Mutating a minibinder against bacterial malate synthase

The starting design was an 84-residue helical minibinder that sat on its target, bacterial malate synthase, mainly through its second, fourth and fifth helices.

Target sequence: MLIETLPAVFQMDEILHALRDHIVGLNCGRWDYIFSYIKTLKNYPDRVLPDRQAVTMDKPFLNAYSRLLIKTCHKRGAFAMGGMAAFIPSKDEERNNQVLNKVKADKALEANNGHDGTWIAHPGLADTAMAVFNDILGSRKNQLEVLREQDAPITADQLLAPCDGERTEEGMRANIRVAVQYIEAWISGNGCVPIYGLMEDAATAEISRTSIWQWIHHQKTLSNGKPVTKALFRQMLGEEMKVIASELGEERFSQGRFDDAARLMEQITTSDELIDFLTLPGYRLLA

Starting binder: GFEEFLKKLEKLAEENPKAKFWYDVFKEDLTDEEKEDLGEAIKEIVEAAKNGDEEEKGRVIIKLLKKHGESAIMFWIVMHMFHF

Predicted complex (target, then binder):
């Protein structure tokens, strides 16, 4: 039985039902790998990741990781599931359509590599993901026969490869919104949510905050010329809190723990040292 | 060392199919040299953690990746996944 964690149980059940024929296997841990990459290589200026949404399955280090996991899982008759789509729907239909196209492309890469299915954070993506996998798998219910035995051995150079892509103001702002909203949900849940239950869904928040930490630490410049500083981050955090409030409405925003989430986000992102897990300082907010 | 790591993973495997899968991989698919080198890396990582030396943890992991590639990346991910 595959064990997965998601931000919302209701959404998890719908996704598992839609993909139930593919459920016996492992999530590839794509986000865990990206998070580990950042933590281990934090002091290497040429290993600073671009926008989170630019870190796609076609990047050399993720493709190498995906191929290795498929080989490892299928050798043992276990399903190799693709990574969770890092998508939070908005009311802006143009933005949603752009994100859906990126999800389609990413899931096609996963299916073509030999993944048996995928995990979706929001039920609105289930039809899209199923359509992509059904098209590539045809009448097949899985790809367990894809053993990748003829792949060349995967090397450290591949697994540690630099990742090209832009670092944009929009990407930084999206990371702030994602991280704050995931942190708010986590601290509002009950303070007793198992760490494993939140960690796979929290990986997006972990990547978002650690990516911004990297950009500050290595003094990166956004594509629009702005240097990424603690001051710029604090300014953007304040502005994105207003965006979140506008999107959710005053009543919902004031009833949440968004101020606590923003304080935690600031603390862990502007720290001189990279904090290992957001849950360490976040635990104090629950006690 | 490696035996303690494997024992912790075995305990997790009683309730967690992901842990069961990785337990079987580390128990059955590694060479003796890989097990020995992982065991040494685990000792170095534990010592670095006691000293708060995140740079040393990173150096140990990178060294392991350069020598053993595939098994080291799996170990690296499992350490993160289960908070070892």
């Amino acid at each position: 039985m595959l064990i997965e964690t998601l931000p919302a149980v209701f959404q998890m059940d719908e996704i598992l039902h839609a993909l139930r024929d593919h459920i016996v296997g492992l999530n590839c841990g794509r986000w865990d790998y990206i998070f580990s990459y950042i933590k281990t290589l934090k002091n290497y200026p040429d290993r600073v990741l671009p926008d989170r949404q630019a870190v796609t399955m076609d990047k050399p280090f993720l493709n190498a990781y995906s191929r290795l996991l498929i080989k490892t899982c299928h050798k043992r008759g276990a399903f190799a599931m693709g990574g969770m789509a890092a998508f939070i729907p908005s009311k802006d239909e143009e933005r949603n359509n752009q994100v859906l196209n990126k999800v389609k492309a990413d899931k096609a890469l996963e299916a073509n590599n030999g993944h048996d299915g995928t995990w979706i954070a929001h039920p609105g993506l289930a039809d899209t993901a199923m359509a992509v996998f059904n098209d590539i798998l045809g009448s097949r219910k899985n790809q367990l026969e894809v053993l990748r035995e003829q792949d060349a051995p995967i090397t450290a150079d591949q697994l540690l490869a630099p990742c090209d892509g832009e670092r944009t103001e929009e990407g930084m702002r999206a990371n702030i919104r994602v991280a704050v909203q995931y942190i708010e949900a986590w601290i509002s849940g009950n303070g007793c949510v198992p760490i494993y239950g939140l960690m796979e869904d929290a990986a997006t928040a972990e990547i978002s905050r650690t990516s911004i930490w990297q950009w500050i630490h290595h003094q990166k410049t956004l594509s629009n010329g702005k240097p990424v500083t603690k001051a710029l981050f604090r300014q953007m955090l304040g502005e994105e809190m207003k965006v979140i409030a506008s999107e959710l409405g005053e009543e919902r925003f004031s009833q949440g723990r968004f101020d606590d989430a923003a304080r935690l986000m600031e603390q862990i992102t502007t720290s001189d040292e990279l904090i290992d897990f957001l849950t360490l300082p976040g635990y104090r907010l629950l006690a | 060392g490696f035996e303690e790591f494997l024992k912790k993973l075995e305990k997790l495997a009683e309730e967690n199919p992901k842990a069961k899968f990785w337990y079987d991989v580390f128990k059955e698919d590694l060479t003796d040299e890989e097990k020995e080198d992982l065991g040494e890396a685990i000792k170095e990582i534990v010592e670095a953690a006691k000293n708060g030396d995140e740079e040393e943890k990173g150096r140990v992991i990178i060294k392991l990746l350069k020598k053993h590639g595939e098994s080291a990346i799996m170990f690296w991910i499992v350490m993160h996944m289960f908070h070892f």

Helix 2 lay against the target's L26, T72 and R76, helix 4 against its T40, L41 and L160, and helix 5 along its Y33, Y65 and L68. All structures and binding effects here were computed, and experiments would be needed to confirm them. Each mutant was built on and compared with the baseline, the best design up to that point.

1. We began with P17->T/W22->V/W76->T. Binder P17 had no steady contact, W22 touched target L69, and W76 lay across target Y33, S36, Y37 and T40, hydrogen-bonding to the last. The predicted hold on the target was far looser. No reliable pose emerged. Replacing two large rings with small, beta-branched side chains may have cost both packing and helix stability.

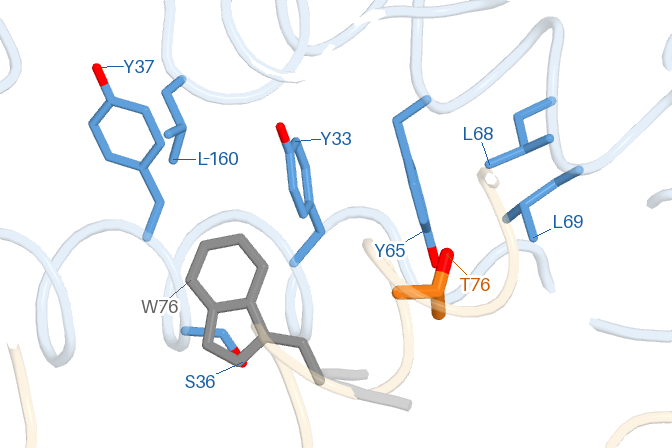
W76->T laid onto the earlier pose near target Y33, S36 and Y37, with the old side chain gray, the new one orange and target residues blue. Only one of the repeated predictions is pictured each time, with dashes for its possible hydrogen bonds; the text counts only contacts that most of the models share.

2. W76->M changed only the tryptophan that spanned target Y33 to T40. The computed verdict was neutral for binding. Methionine kept just the S36 contact, and elsewhere binder D24 lost its hydrogen bond to target R76, while binder H83 left target M199. Despite its many contacts, the ring was apparently dispensable.

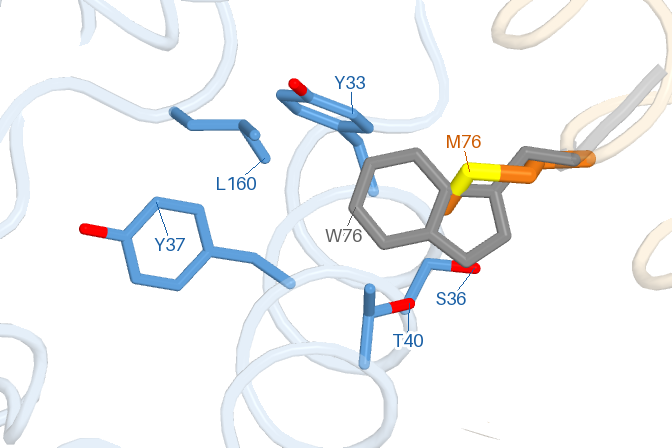
W76->M beside target Y33, S36, Y37 and T40.

3. In E28->W/I77->L, the glutamate had formed a salt bridge with target R76, and the isoleucine had rested on target Y33 and Y65. This mutant was predicted to underperform the baseline by a wide margin. Its placement was uncertain, and either the lost charge pair or the reshaped hydrophobic side chain could have been responsible.

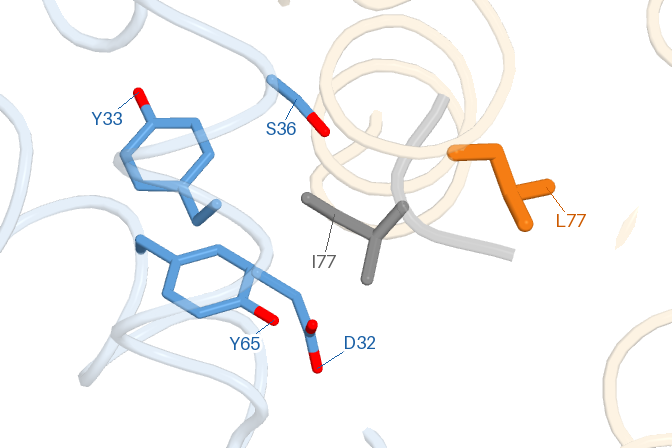
I77->L laid onto the earlier pose near target Y33 and Y65.

4. D24->F/I77->F replaced that isoleucine again, along with an aspartate that had a backbone hydrogen bond with target R76. The modelled outcome for engagement was a loss. With no trustworthy pose, we could only suspect that the site by the target's tyrosines preferred isoleucine's shape, as both mutants replacing it also carried another mutation.

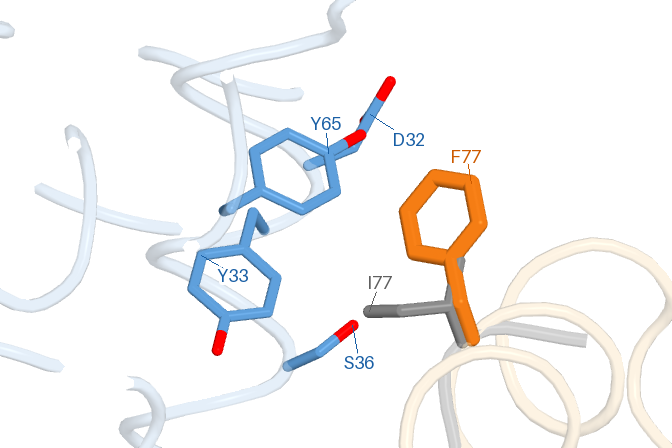
I77->F beside target Y33 and Y65.

5. Next came E54->D/E55->Y/F82->W. Binder E54 sat near the like-charged target D276, E55 grazed target N43, and F82 touched target Y196. The expected hold was looser. The mutant could not be placed with confidence, and the old contacts offered no clear explanation.

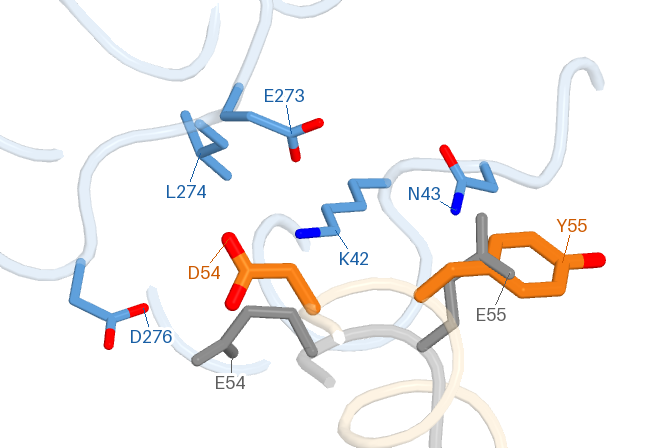
E54->D and E55->Y laid onto the earlier pose near target K42, N43 and D276.

6. In D29->E/E55->M/E70->D, binder D29 had paired with target K75 and R76, and E55 had brushed target N43. Binder E70 had touched target L68 and I154, bridged to K71 and hydrogen-bonded to the I154 backbone. The mutations were predicted to destabilize binding. The pose was unresolved. Both acidic swaps preserved charge, so side-chain reach may have mattered, though the methionine could also have contributed.

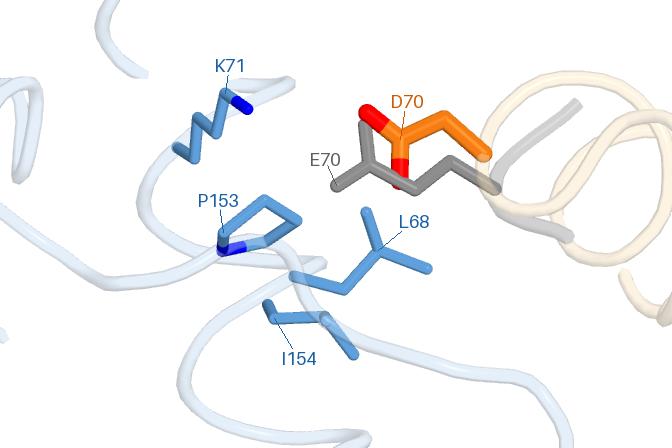
E70->D beside target L68, K71 and I154.

7. F21->P/K66->D replaced a phenylalanine nestled among target L26, T72, C73, R76 and A78, and a lysine that skimmed target A156. The mutant fell short of the baseline in predicted binding. No dependable pose was found. Proline probably left the hydrophobic site underfilled and may have distorted helix 2, although its effect was not isolated.

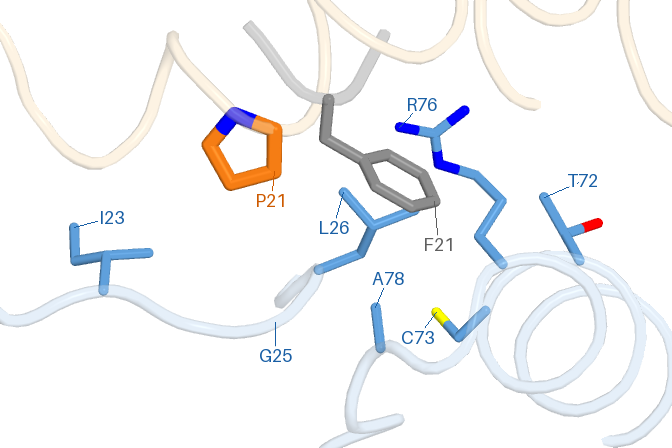
F21->P among target L26, T72, C73, R76 and A78.

8. G58->N added a side chain where the binder had only just reached target T40. Computed engagement was essentially unchanged. Asparagine leaned on T40 and hydrogen-bonded to its backbone, and the pose shifted. The rearrangement may have offset whatever the new bond offered.

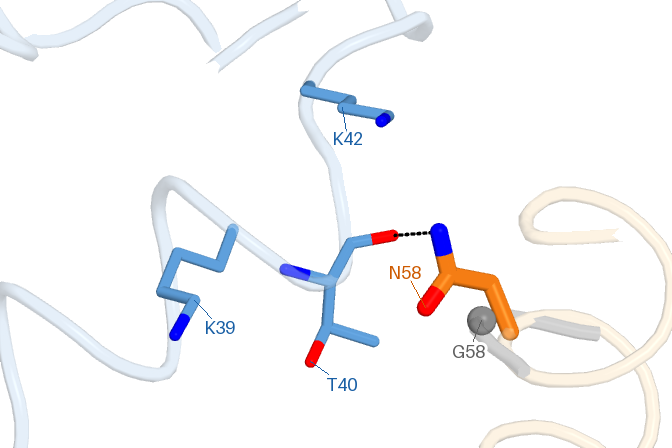
G58->N beside target K39, T40 and K42.

9. D29->W/L65->M removed the binder's salt bridges from D29 to target K75 and R76, and altered the leucine resting on target L160. The modelled grip was looser. No convincing placement resulted. Tryptophan could not replace an acid's pairing with two basic residues, a plausible but unseparated cause.

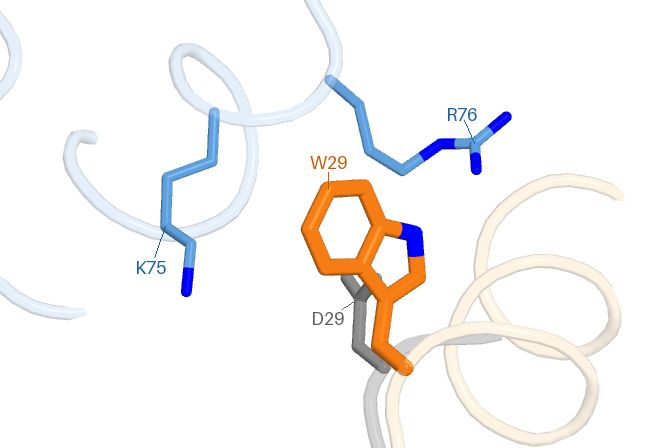
D29->W near target K75 and R76.

10. I73->V took one carbon from a side chain touching target Y33 and L159. The predicted verdict was stabilizing for binding, and this mutant became the baseline. Valine kept L159 and exchanged Y33 for target L68 as the pose shifted, while binder H83 lost target M199. The smaller hydrophobic group seemingly let helix 5 settle more comfortably.

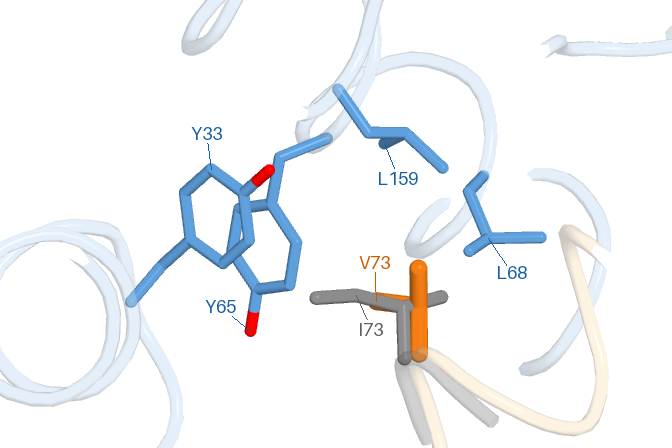
I73->V among target Y33, Y65, L68 and L159.

11. M74->K/W76->L/M81->R followed. In the new baseline, binder M74 touched target T72, W76 still spanned target Y33 to T40, and M81 touched target C28. The mutant was predicted to outperform the baseline greatly, and all three mutations were carried forward. Lysine kept T72 and leucine kept only S36, while arginine formed a salt bridge with target D32 and a hydrogen bond to the target's N27 backbone. Binder F21 and W22 gained contact with target L26, though binder E70 lost its bridge to target K71. Arginine's polar anchoring was an attractive explanation, but it was never tested alone.

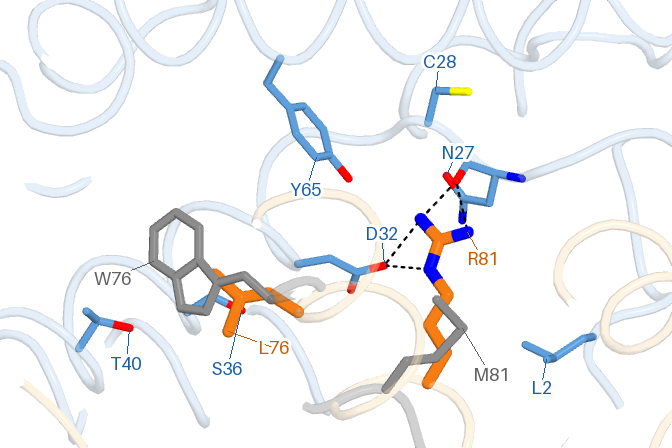
W76->L and M81->R near target N27, C28, D32 and S36.

12. In P17->T/K18->T/V25->Y, the proline had grazed target V24, the lysine had touched target L26, and the valine had touched target T72. The expected result for engagement was a loss. The new residues at 18 and 25 kept those partners, and T17 brushed target R20. Binder E70 regained target K71 and binder K74 hydrogen-bonded to target T72, but the binder's D29, I62 and K66 lost target K75, L41 and A156, respectively. Those losses may have outweighed the gains.

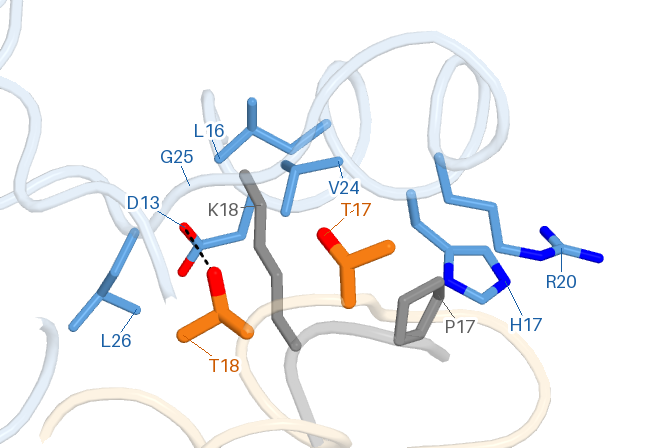
K18->T and P17->T near target R20, V24 and L26.

13. D24->N/D29->K/R81->P changed binder D24, now in faint contact with target R76; D29, paired with target K75 and R76; and R81, anchored to target N27 and D32. The predicted hold was far looser. No credible pose remained. Lysine presumably faced repulsion from the basic patch, while proline could not reproduce arginine's bonds and may have bent helix 5.

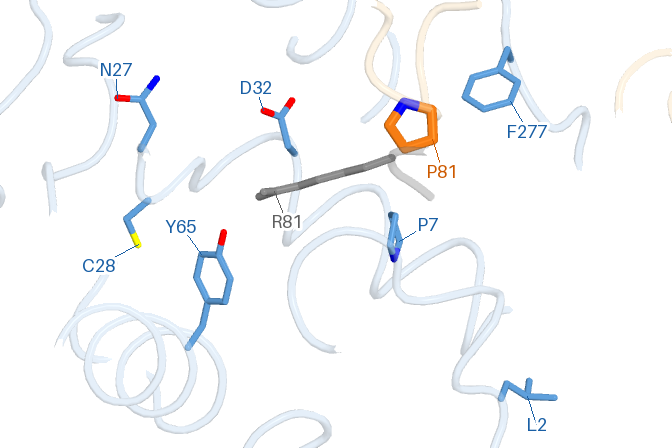
R81->P near target N27, C28 and D32.

14. E55->D/G69->P altered two binder residues that only lightly met target N43 and L159, respectively. The computed verdict was stabilizing, and both mutations were kept. Aspartate hydrogen-bonded to N43, proline rested against target I154 and T155, and binder E28 drew against target R76. Proline is often tolerated near a helix's start and may have added rigidity as well as contact, but either mutation could have supplied the gain.

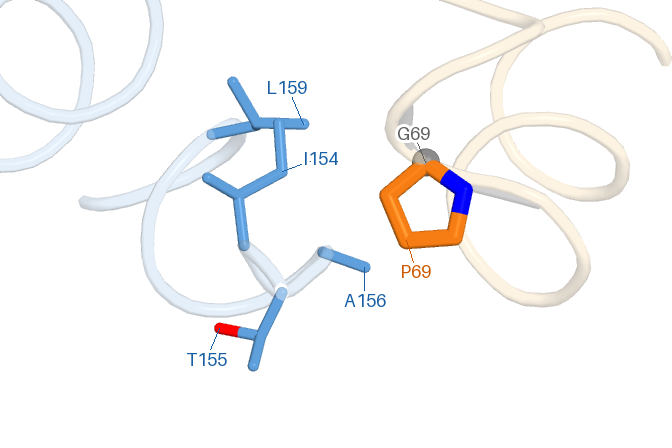
G69->P beside target I154, T155, A156 and L159.

The best design overall was this last mutant, carrying E55->D/G69->P/I73->V/M74->K/W76->L/M81->R. It had a confidently modelled interface and far better predicted binding than the start.

Final binder: GFEEFLKKLEKLAEENPKAKFWYDVFKEDLTDEEKEDLGEAIKEIVEAAKNGDEDEKGRVIIKLLKKHPESAVKFLIVMHRFHF

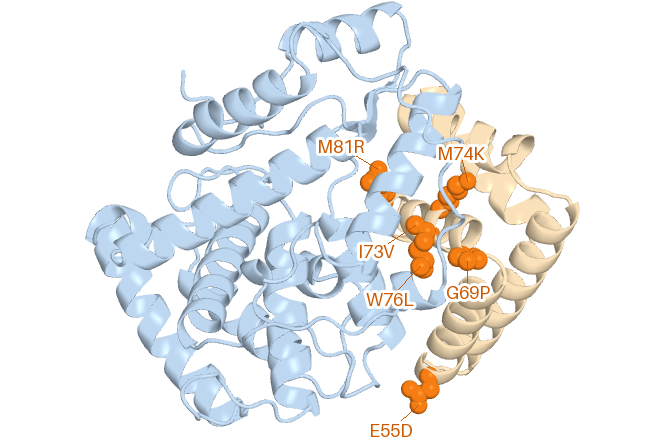
The final complex, with the target pale blue, the binder pale orange and side chains that differ from the start as orange spheres.

For this target, the predictions favored a hydrophobic center with polar anchors around it. Binder F21 and W22 supplied aromatic bulk around target L26, V73 and I77 fitted compactly by target Y65, and I61, I62 and L65 covered target T40, L41 and L160. Position 76 did not need a large ring. The favored design placed acids at binder 28 and 29 against target K75 and R76, and bases at binder 57 and 81 against target D276 and D32. It also had a short hydrogen-bonding residue at 55 and proline at 69. The predictions disfavored mutants that replaced binder E28, D29 or I77, or put proline at 21 or 81, although each of those changes was tested only in combination.